# Editing a minibinder against a small peptidoglycan-associated lipoprotein

The starting design is a 63-residue helical minibinder that lays its second helix across the target, a small peptidoglycan-associated lipoprotein from Bacillales.

Target sequence: MKLKLGSIFFSMFLLAACSTVDSDALANINLDGEGYHLLFFSDEEKIKLENNYYDVLLDLRKKFPNEMADVILVQSTNKNEKIKKFDVSVYPTLIVIKDGEEKTRIEGKKSKREIMNHLMDAMEKQKTK

Starting binder sequence: PPNEKLRELVELAKKDPKALGIPALLQHGKNLYLLELEDYKDDPAVQAEAKALYQEFMAVMNQ

Modelled complex:
């Protein structure tokens, strides 16, 4: 049993979620393709830790829509074998993949500045903007 | 202040829905709504506004 099912959710949706994650969800996600692919590992019990990530993702998507075109949300309940290779145990975690290779990852609660600097560096952009 | 971030997100969605049109940022709207429901579970007025704002957000994003 997931711990604590998310304090207010014991519904049948948990069963549906488990069924969904038994398949290879990455079959529909081309992480080996050209360009940037961002994986944001999210946990519904850690939403308060994630706010700065979403703020930065929104800001960067406005500035760099091509690099930020492929942002994939991965819920903590996803058991897909392809994402297991990233060995994510801290939530939130944001991983930047460029041309099939992991460039950087950001783990846990971080300031907007820390997240922005990491992403700008991974995208090889000027950090002052 | 209750619902501030959700109101800001709705206004941004009206102004530039293309910037928000990816699954991670749609989830952000849902997360903000759920946080307002949890943080203000004793305040029906805040919860009613949060629901209305989230419904507006989803309506704009589904256009």
């Amino acid at each position: 049993m997931k711990l604590k099912l998310g304090s207010i959710f014991f519904s049948m949706f948990l069963l549906a979620a488990c069924s969904t994650v038994d398949s290879d969800a990455l079959a529909n996600i081309n992480l080996d393709g050209e360009g940037y692919h961002l994986l944001f590992f999210s946990d519904e019990e850690k939403i308060k830790l994630e706010n700065n990530y979403y703020d930065v993702l929104l800001d960067l998507r406005k500035k760099f829509p091509n690099e930020m075109a492929d942002v994939i949300l991965v819920q903590s309940t996803n058991k897909n074998e392809k994402i297991k290779k990233f060995d994510v145990s801290v939530y939130p975690t944001l991983i930047v993949i460029k041309d099939g290779e992991e460039k950087t990852r950001i783990e846990g609660k971080k300031s907007k500045r820390e997240i922005m600097n990491h992403l700008m560096d991974a995208m090889e952009k000027q950090k002052t903007k | 202040p209750p619902n501030e971030k959700l109101r800001e997100l709705v206004e941004l969605a009206k102004k530039d829905p293309k910037a928000l049109g990816i699954p991670a940022l749609l989830q952000h709207g849902k997360n903000l709504y759920l946080l307002e429901l949890e943080d203000y579970k004793d305040d029906p007025a805040v919860q009613a506004e949060a629901k209305a704002l989230y419904q507006e957000f989803m309506a704009v994003m589904n256009q």

Along that helix, binder Ile22, Leu25, Gln27 and His28 meet a patch formed by target Tyr54, Leu58, Arg61, Val71 and Leu73. Farther along, binder Asn31, Leu35 and Asp39 sit by target Ile47 and Lys48. The preceding loop hydrogen-bonds through its backbone to target Arg61.

All structures and binding effects here are computed and would need testing in the laboratory. Each round edits the template, meaning the best design so far.

## Round 1: Q27L and N31R

Q27L and N31R leave a much weaker predicted binder. In the template, Gln27 rests against target Leu73 and Asn31 against target Ile47, but the variant cannot be placed reliably. A long, charged arginine may fit poorly here, though either edit could be responsible. Neither is kept.

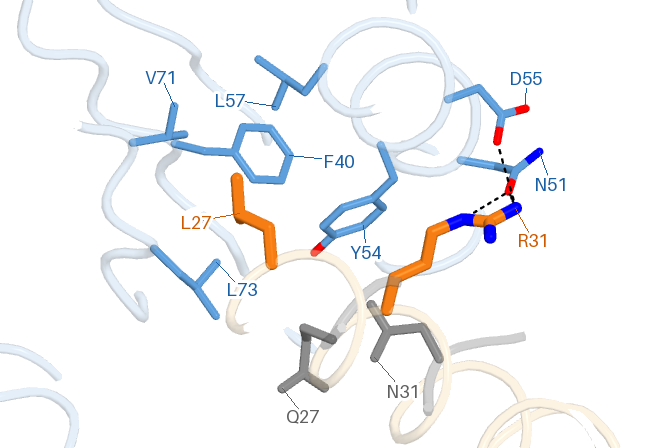
Q27L and N31R near target Tyr54 and Leu73, with old side chains gray, new ones orange and target residues blue. Dashes in these pictures mark polar contacts in a single prediction; the description keeps to bonds found in a majority of the models.

## Round 2: L12I and L34I

Computationally, the binder carrying L12I and L34I compares favorably with the template. In helix 1, Ile12 retains leucine's contact with target Leu58. In helix 2, Ile34 reaches target Ile47, whereas Leu34 had no steady partner. Isoleucine branches closer to the backbone, which may suit these nonpolar surfaces, but the credit cannot be divided. Both edits enter the template.

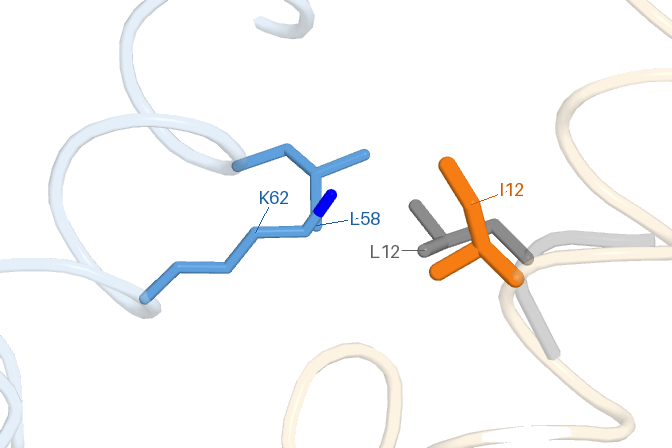
L12I beside target Leu58 and Lys62.

## Round 3: K5N and H28F

In this model, K5N and H28F appear to leave the binder worse at binding. Asn5 replaces a salt bridge to target Asp55 with a hydrogen bond, while Phe28 reaches beyond target Tyr54 to Leu57, Val71 and Leu73. The binder shifts, gaining a salt bridge to target Lys62 but losing a backbone hydrogen bond to target Arg61. The extra hydrophobic contact apparently fails to repay the losses, and the template stands.

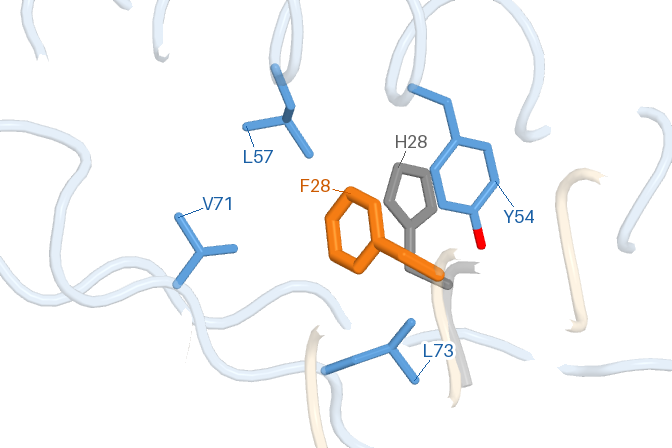
H28F among target Tyr54, Leu57, Val71 and Leu73, with the old binder laid onto the new pose.

## Round 4: L25Y and I34L

L25Y and I34L leave a binder predicted to be about equally good. Tyr25 lies against target Leu58 as leucine did, while Leu34 lets go of target Ile47 and some contacts with target Arg61 disappear. These losses do not explain the even result. The template is unchanged.

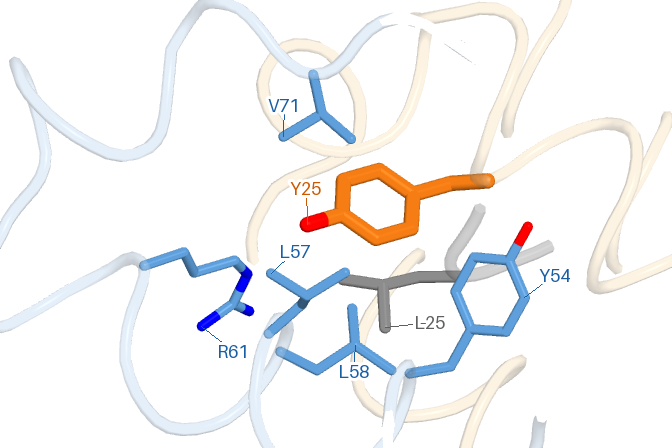
L25Y near target Tyr54, Leu58 and Arg61.

## Round 5: I22Y and L25Y

Computationally, the binder carrying I22Y and L25Y compares very unfavorably with the template. Ile22 touched target Arg61 and Val71, but Tyr22 finds no lasting partner and the binder shifts. Tyr25 still meets target Leu58 and seemed tolerated in round 4, so the bulky ring at position 22 is the likelier cause. Both edits are dropped.

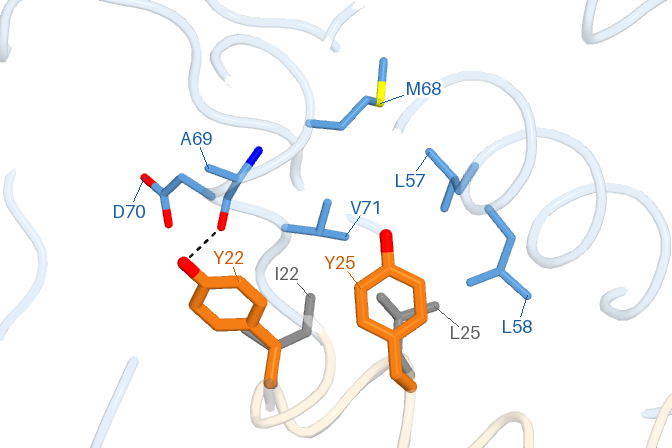
I22Y and L25Y near target Leu58 and Val71, with the old binder laid onto the new pose.

## Round 6: L35M

In this model, L35M appears to weaken binding. Methionine keeps leucine's contacts with target Ile47 and Lys48 and adds Asn51, so the contacts alone do not explain the decline. Its more flexible chain may cost more to hold in place. Leu35 stays.

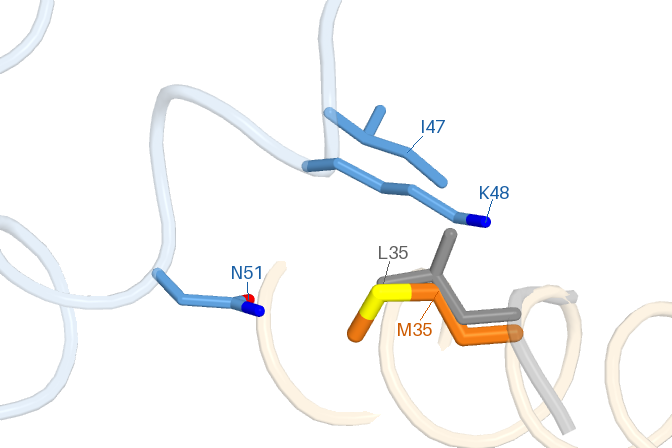
L35M beside target Ile47, Lys48 and Asn51.

## Round 7: P23V and L25M

P23V and L25M leave a stronger predicted binder. Early in helix 2, Pro23 only grazed target Leu73, whereas Val23 settles against target Val21 and Leu73. Met25 largely withdraws from target Leu58.

The pose shifts, so that binder Leu20 meets target Leu57 and forms a backbone hydrogen bond with target Val71, which binder Ala24 also touches. Binder Ile22 loses its contacts, and Asp39 its salt bridge to target Lys48. Better seating of the loop may outweigh those losses, though neither edit is isolated. Both are carried forward.

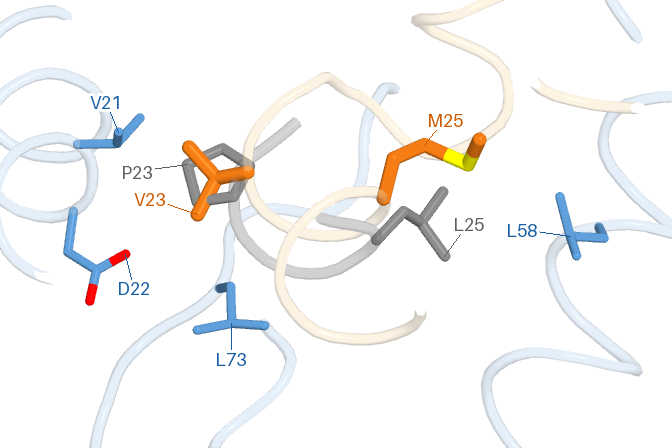
P23V and L25M near target Val21, Leu58 and Leu73, with the old binder laid onto the new pose.

## Round 8: L20V and N31K

Computationally, the binder carrying L20V and N31K binds far less well than the template. Leu20 nestled among target Tyr54, Leu57, Leu58 and Val71, while Asn31 touched target Ile47 and hydrogen-bonded to Glu50. Lysine might seem a natural partner for that glutamate, but the variant has no dependable pose in which to check. Neither edit is kept.

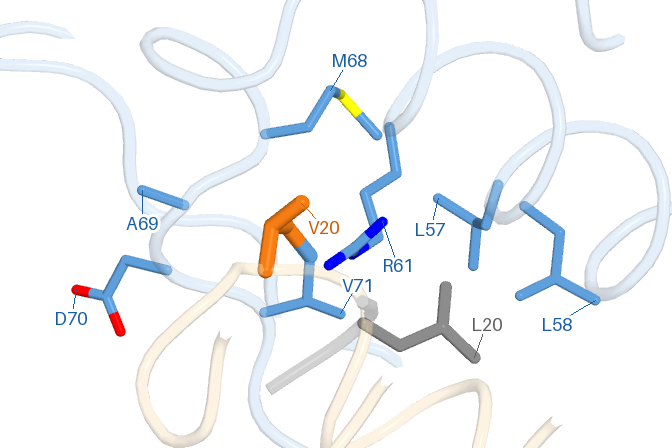
L20V near target Leu57, Leu58 and Val71.

## Round 9: L20V and Y54F

In this model, L20V and Y54F appear to leave the binder much worse at binding, with its placement uncertain. The binder's own Tyr54, in helix 3, rested on target Leu14, and phenylalanine removes only its hydroxyl. Suspicion falls on the shortened loop residue, shared with round 8. The template stands.

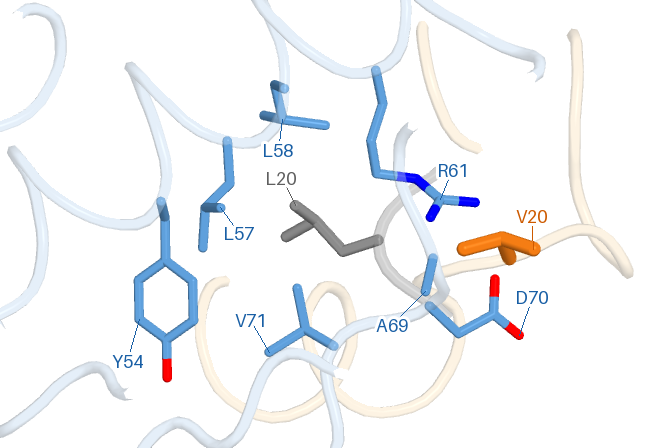
L20V near target Tyr54, Leu57 and Leu58, with the variant laid onto the earlier design's pose.

## Round 10: G21Y

G21Y leaves a far weaker predicted binder. Gly21, in the loop, only brushed target Asp70, yet the variant finds no convincing position. Glycine may permit a backbone turn or a close approach that tyrosine cannot, and it is retained.

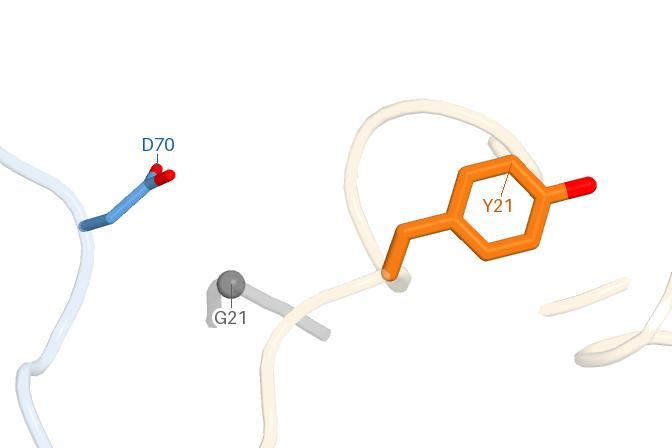
G21Y beside target Asp70, with the variant laid onto the earlier design's pose.

## Round 11: L20V

Computationally, the binder carrying L20V alone compares very poorly with the template. Valine merely skims target Leu58 and Arg61, giving up leucine's hydrophobic seat and its backbone bond to target Val71. The binder shifts and loses hydrogen bonds to target Glu50 and Gln75. Valine seems too short to anchor the loop, which could account for rounds 8 and 9 without clearing their other edits. Leu20 stays.

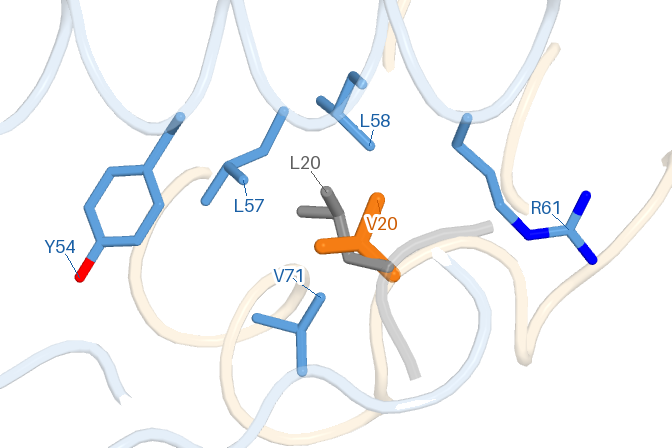
L20V among target Tyr54, Leu57, Leu58, Arg61 and Val71.

## Round 12: E38K and Y54L

In this model, E38K and Y54L appear to weaken binding greatly, and no trustworthy pose emerges. Glu38 lay just within reach of target Lys48, so lysine could introduce repulsion. Y54L removes the aromatic ring that met target Leu14. Either could matter, and both are discarded.

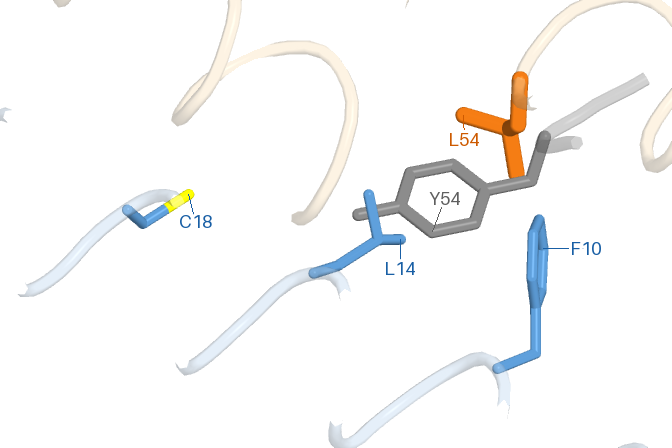
Y54L near target Phe10, Leu14 and Cys18.

## Round 13: G21N and N31Y

G21N and N31Y leave a much weaker predicted binder that cannot be positioned with confidence. The loop again loses its glycine near target Asp70, while a large ring replaces the compact amide beside target Ile47 and Glu50. Crowding at either site is plausible. The template is unchanged.

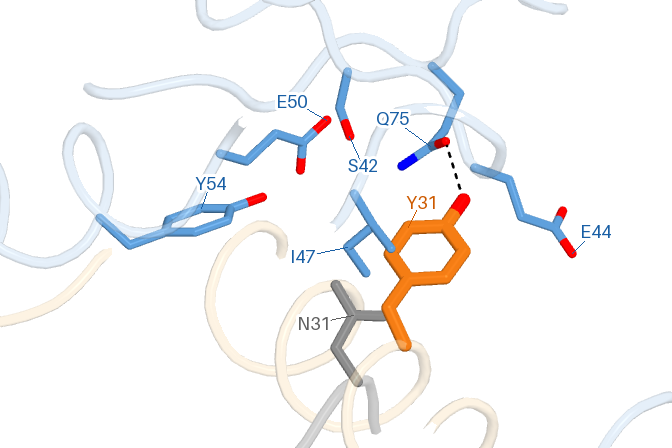
N31Y near target Ile47, Glu50 and Gln75.

## Round 14: V23A

Computationally, the binder carrying V23A binds better than the template. Alanine touches target Val21 and Leu73 just as valine did, so no new contact explains the gain. Alanine favors helices more than valine does, and its methyl group may fit more easily here. The edit joins the template.

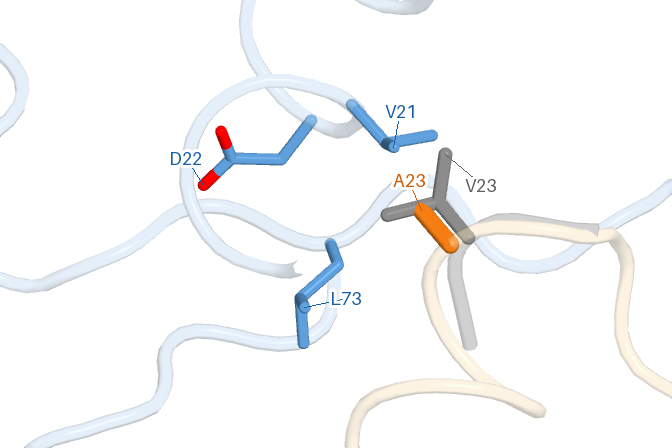
V23A beside target Val21, Asp22 and Leu73.

## Round 15: K51H and Q55F

In this model, K51H and Q55F appear to leave binding no better or worse. In helix 3, Lys51 had no steady partner and Gln55 scarcely reached target Phe10. His51 now hydrogen-bonds to target Ser7 and Phe55 leans on Phe10, but these contacts may be too peripheral to matter. Neither edit is adopted.

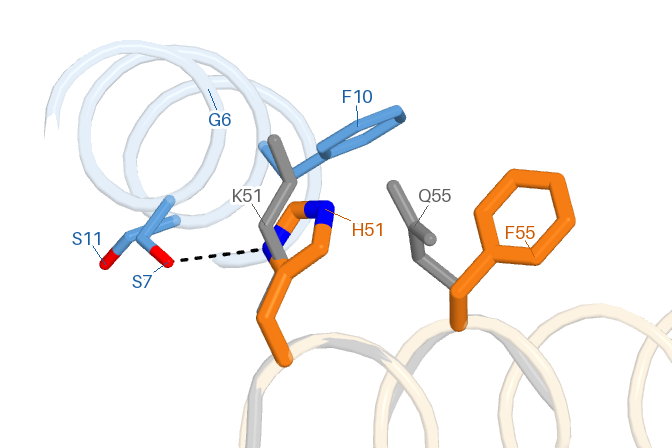
K51H and Q55F near target Ser7 and Phe10.

## Round 16: L35E

L35E leaves a weaker predicted binder. Glutamate stays against target Lys48 and gains a hydrogen bond to target Asn51, but loses leucine's contact with target Ile47. No salt bridge appears despite the nearby lysine. Together with round 6, this suggests a preference for leucine's branched, nonpolar shape, which the template keeps.

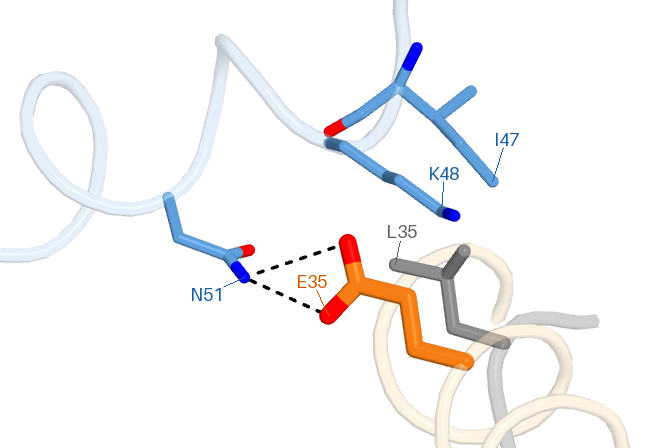
L35E beside target Ile47, Lys48 and Asn51.

## Round 17: K51N and Q55A

Computationally, the binder carrying K51N and Q55A binds comparably to the template. Neither new residue holds a target contact, and the old pair offered only a glancing touch on target Phe10. As in round 15, these positions seem to contribute little. The template stands.

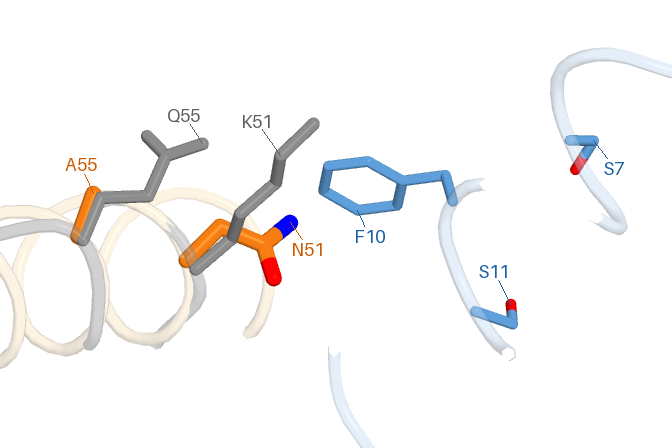
K51N and Q55A near target Ser7, Phe10 and Ser11.

## Round 18: H28Q and I34L

In this model, H28Q and I34L appear to leave the binder far worse at binding. Gln28 still meets target Tyr54, though without histidine's ring, and Leu34 nearly loses target Ile47. Since I34L seemed tolerated in round 4, the missing ring is the likelier cause, although that round had a different template and partner edit. Neither edit is kept.

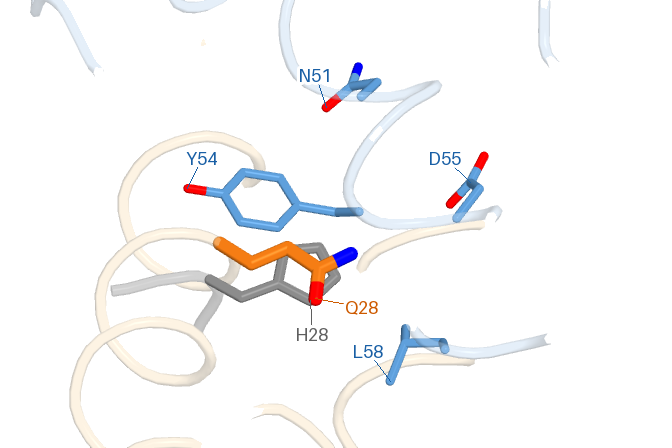
H28Q near target Asn51, Tyr54, Asp55 and Leu58.

## The resulting design

The best design is the template from round 14, predicted to bind far better than the start and modelled with a confident interface. Relative to the start, it carries L12I, P23A, L25M and L34I.

Final binder sequence: PPNEKLRELVEIAKKDPKALGIAAMLQHGKNLYILELEDYKDDPAVQAEAKALYQEFMAVMNQ

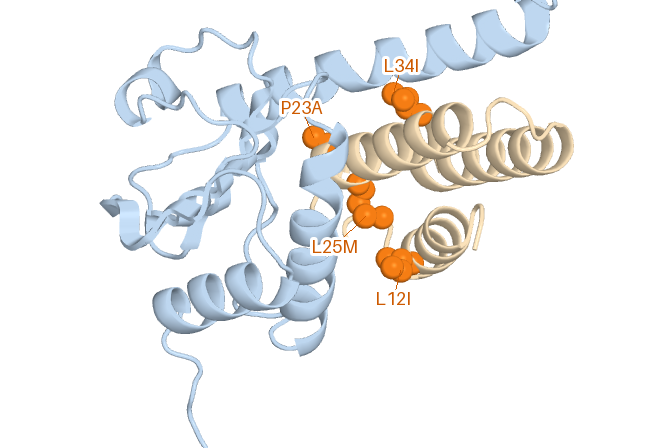
The final complex, with the target pale blue, the binder pale orange and side chains that differ from the start as orange spheres.

## What this target wants from a binder

The predictions favor an interface carried by the binder's loop and second helix. In the loop, they favor Leu20, long enough to reach target Tyr54, Leu57 and Leu58 while its backbone bonds to target Val71, followed by glycine at position 21.

Along the helix, they favor a small alanine at 23 against target Val21 and Leu73, and leucine at 35 against target Ile47 and Lys48. Paired edits give less certain support to isoleucine at binder positions 12 and 34, the hydrogen-bonding amides of Gln27 and Asn31, and the rings of binder His28 and Tyr54. Binder positions 25, 51 and 55 appear more permissive.

The predictions argue against shortening Leu20, putting bulky residues at 21 and probably at 22 or 31, and replacing Leu35 with methionine or glutamate. Added contacts alone do not reliably improve modelled binding, so each side chain is best judged by its fit and by whether the loop stays seated.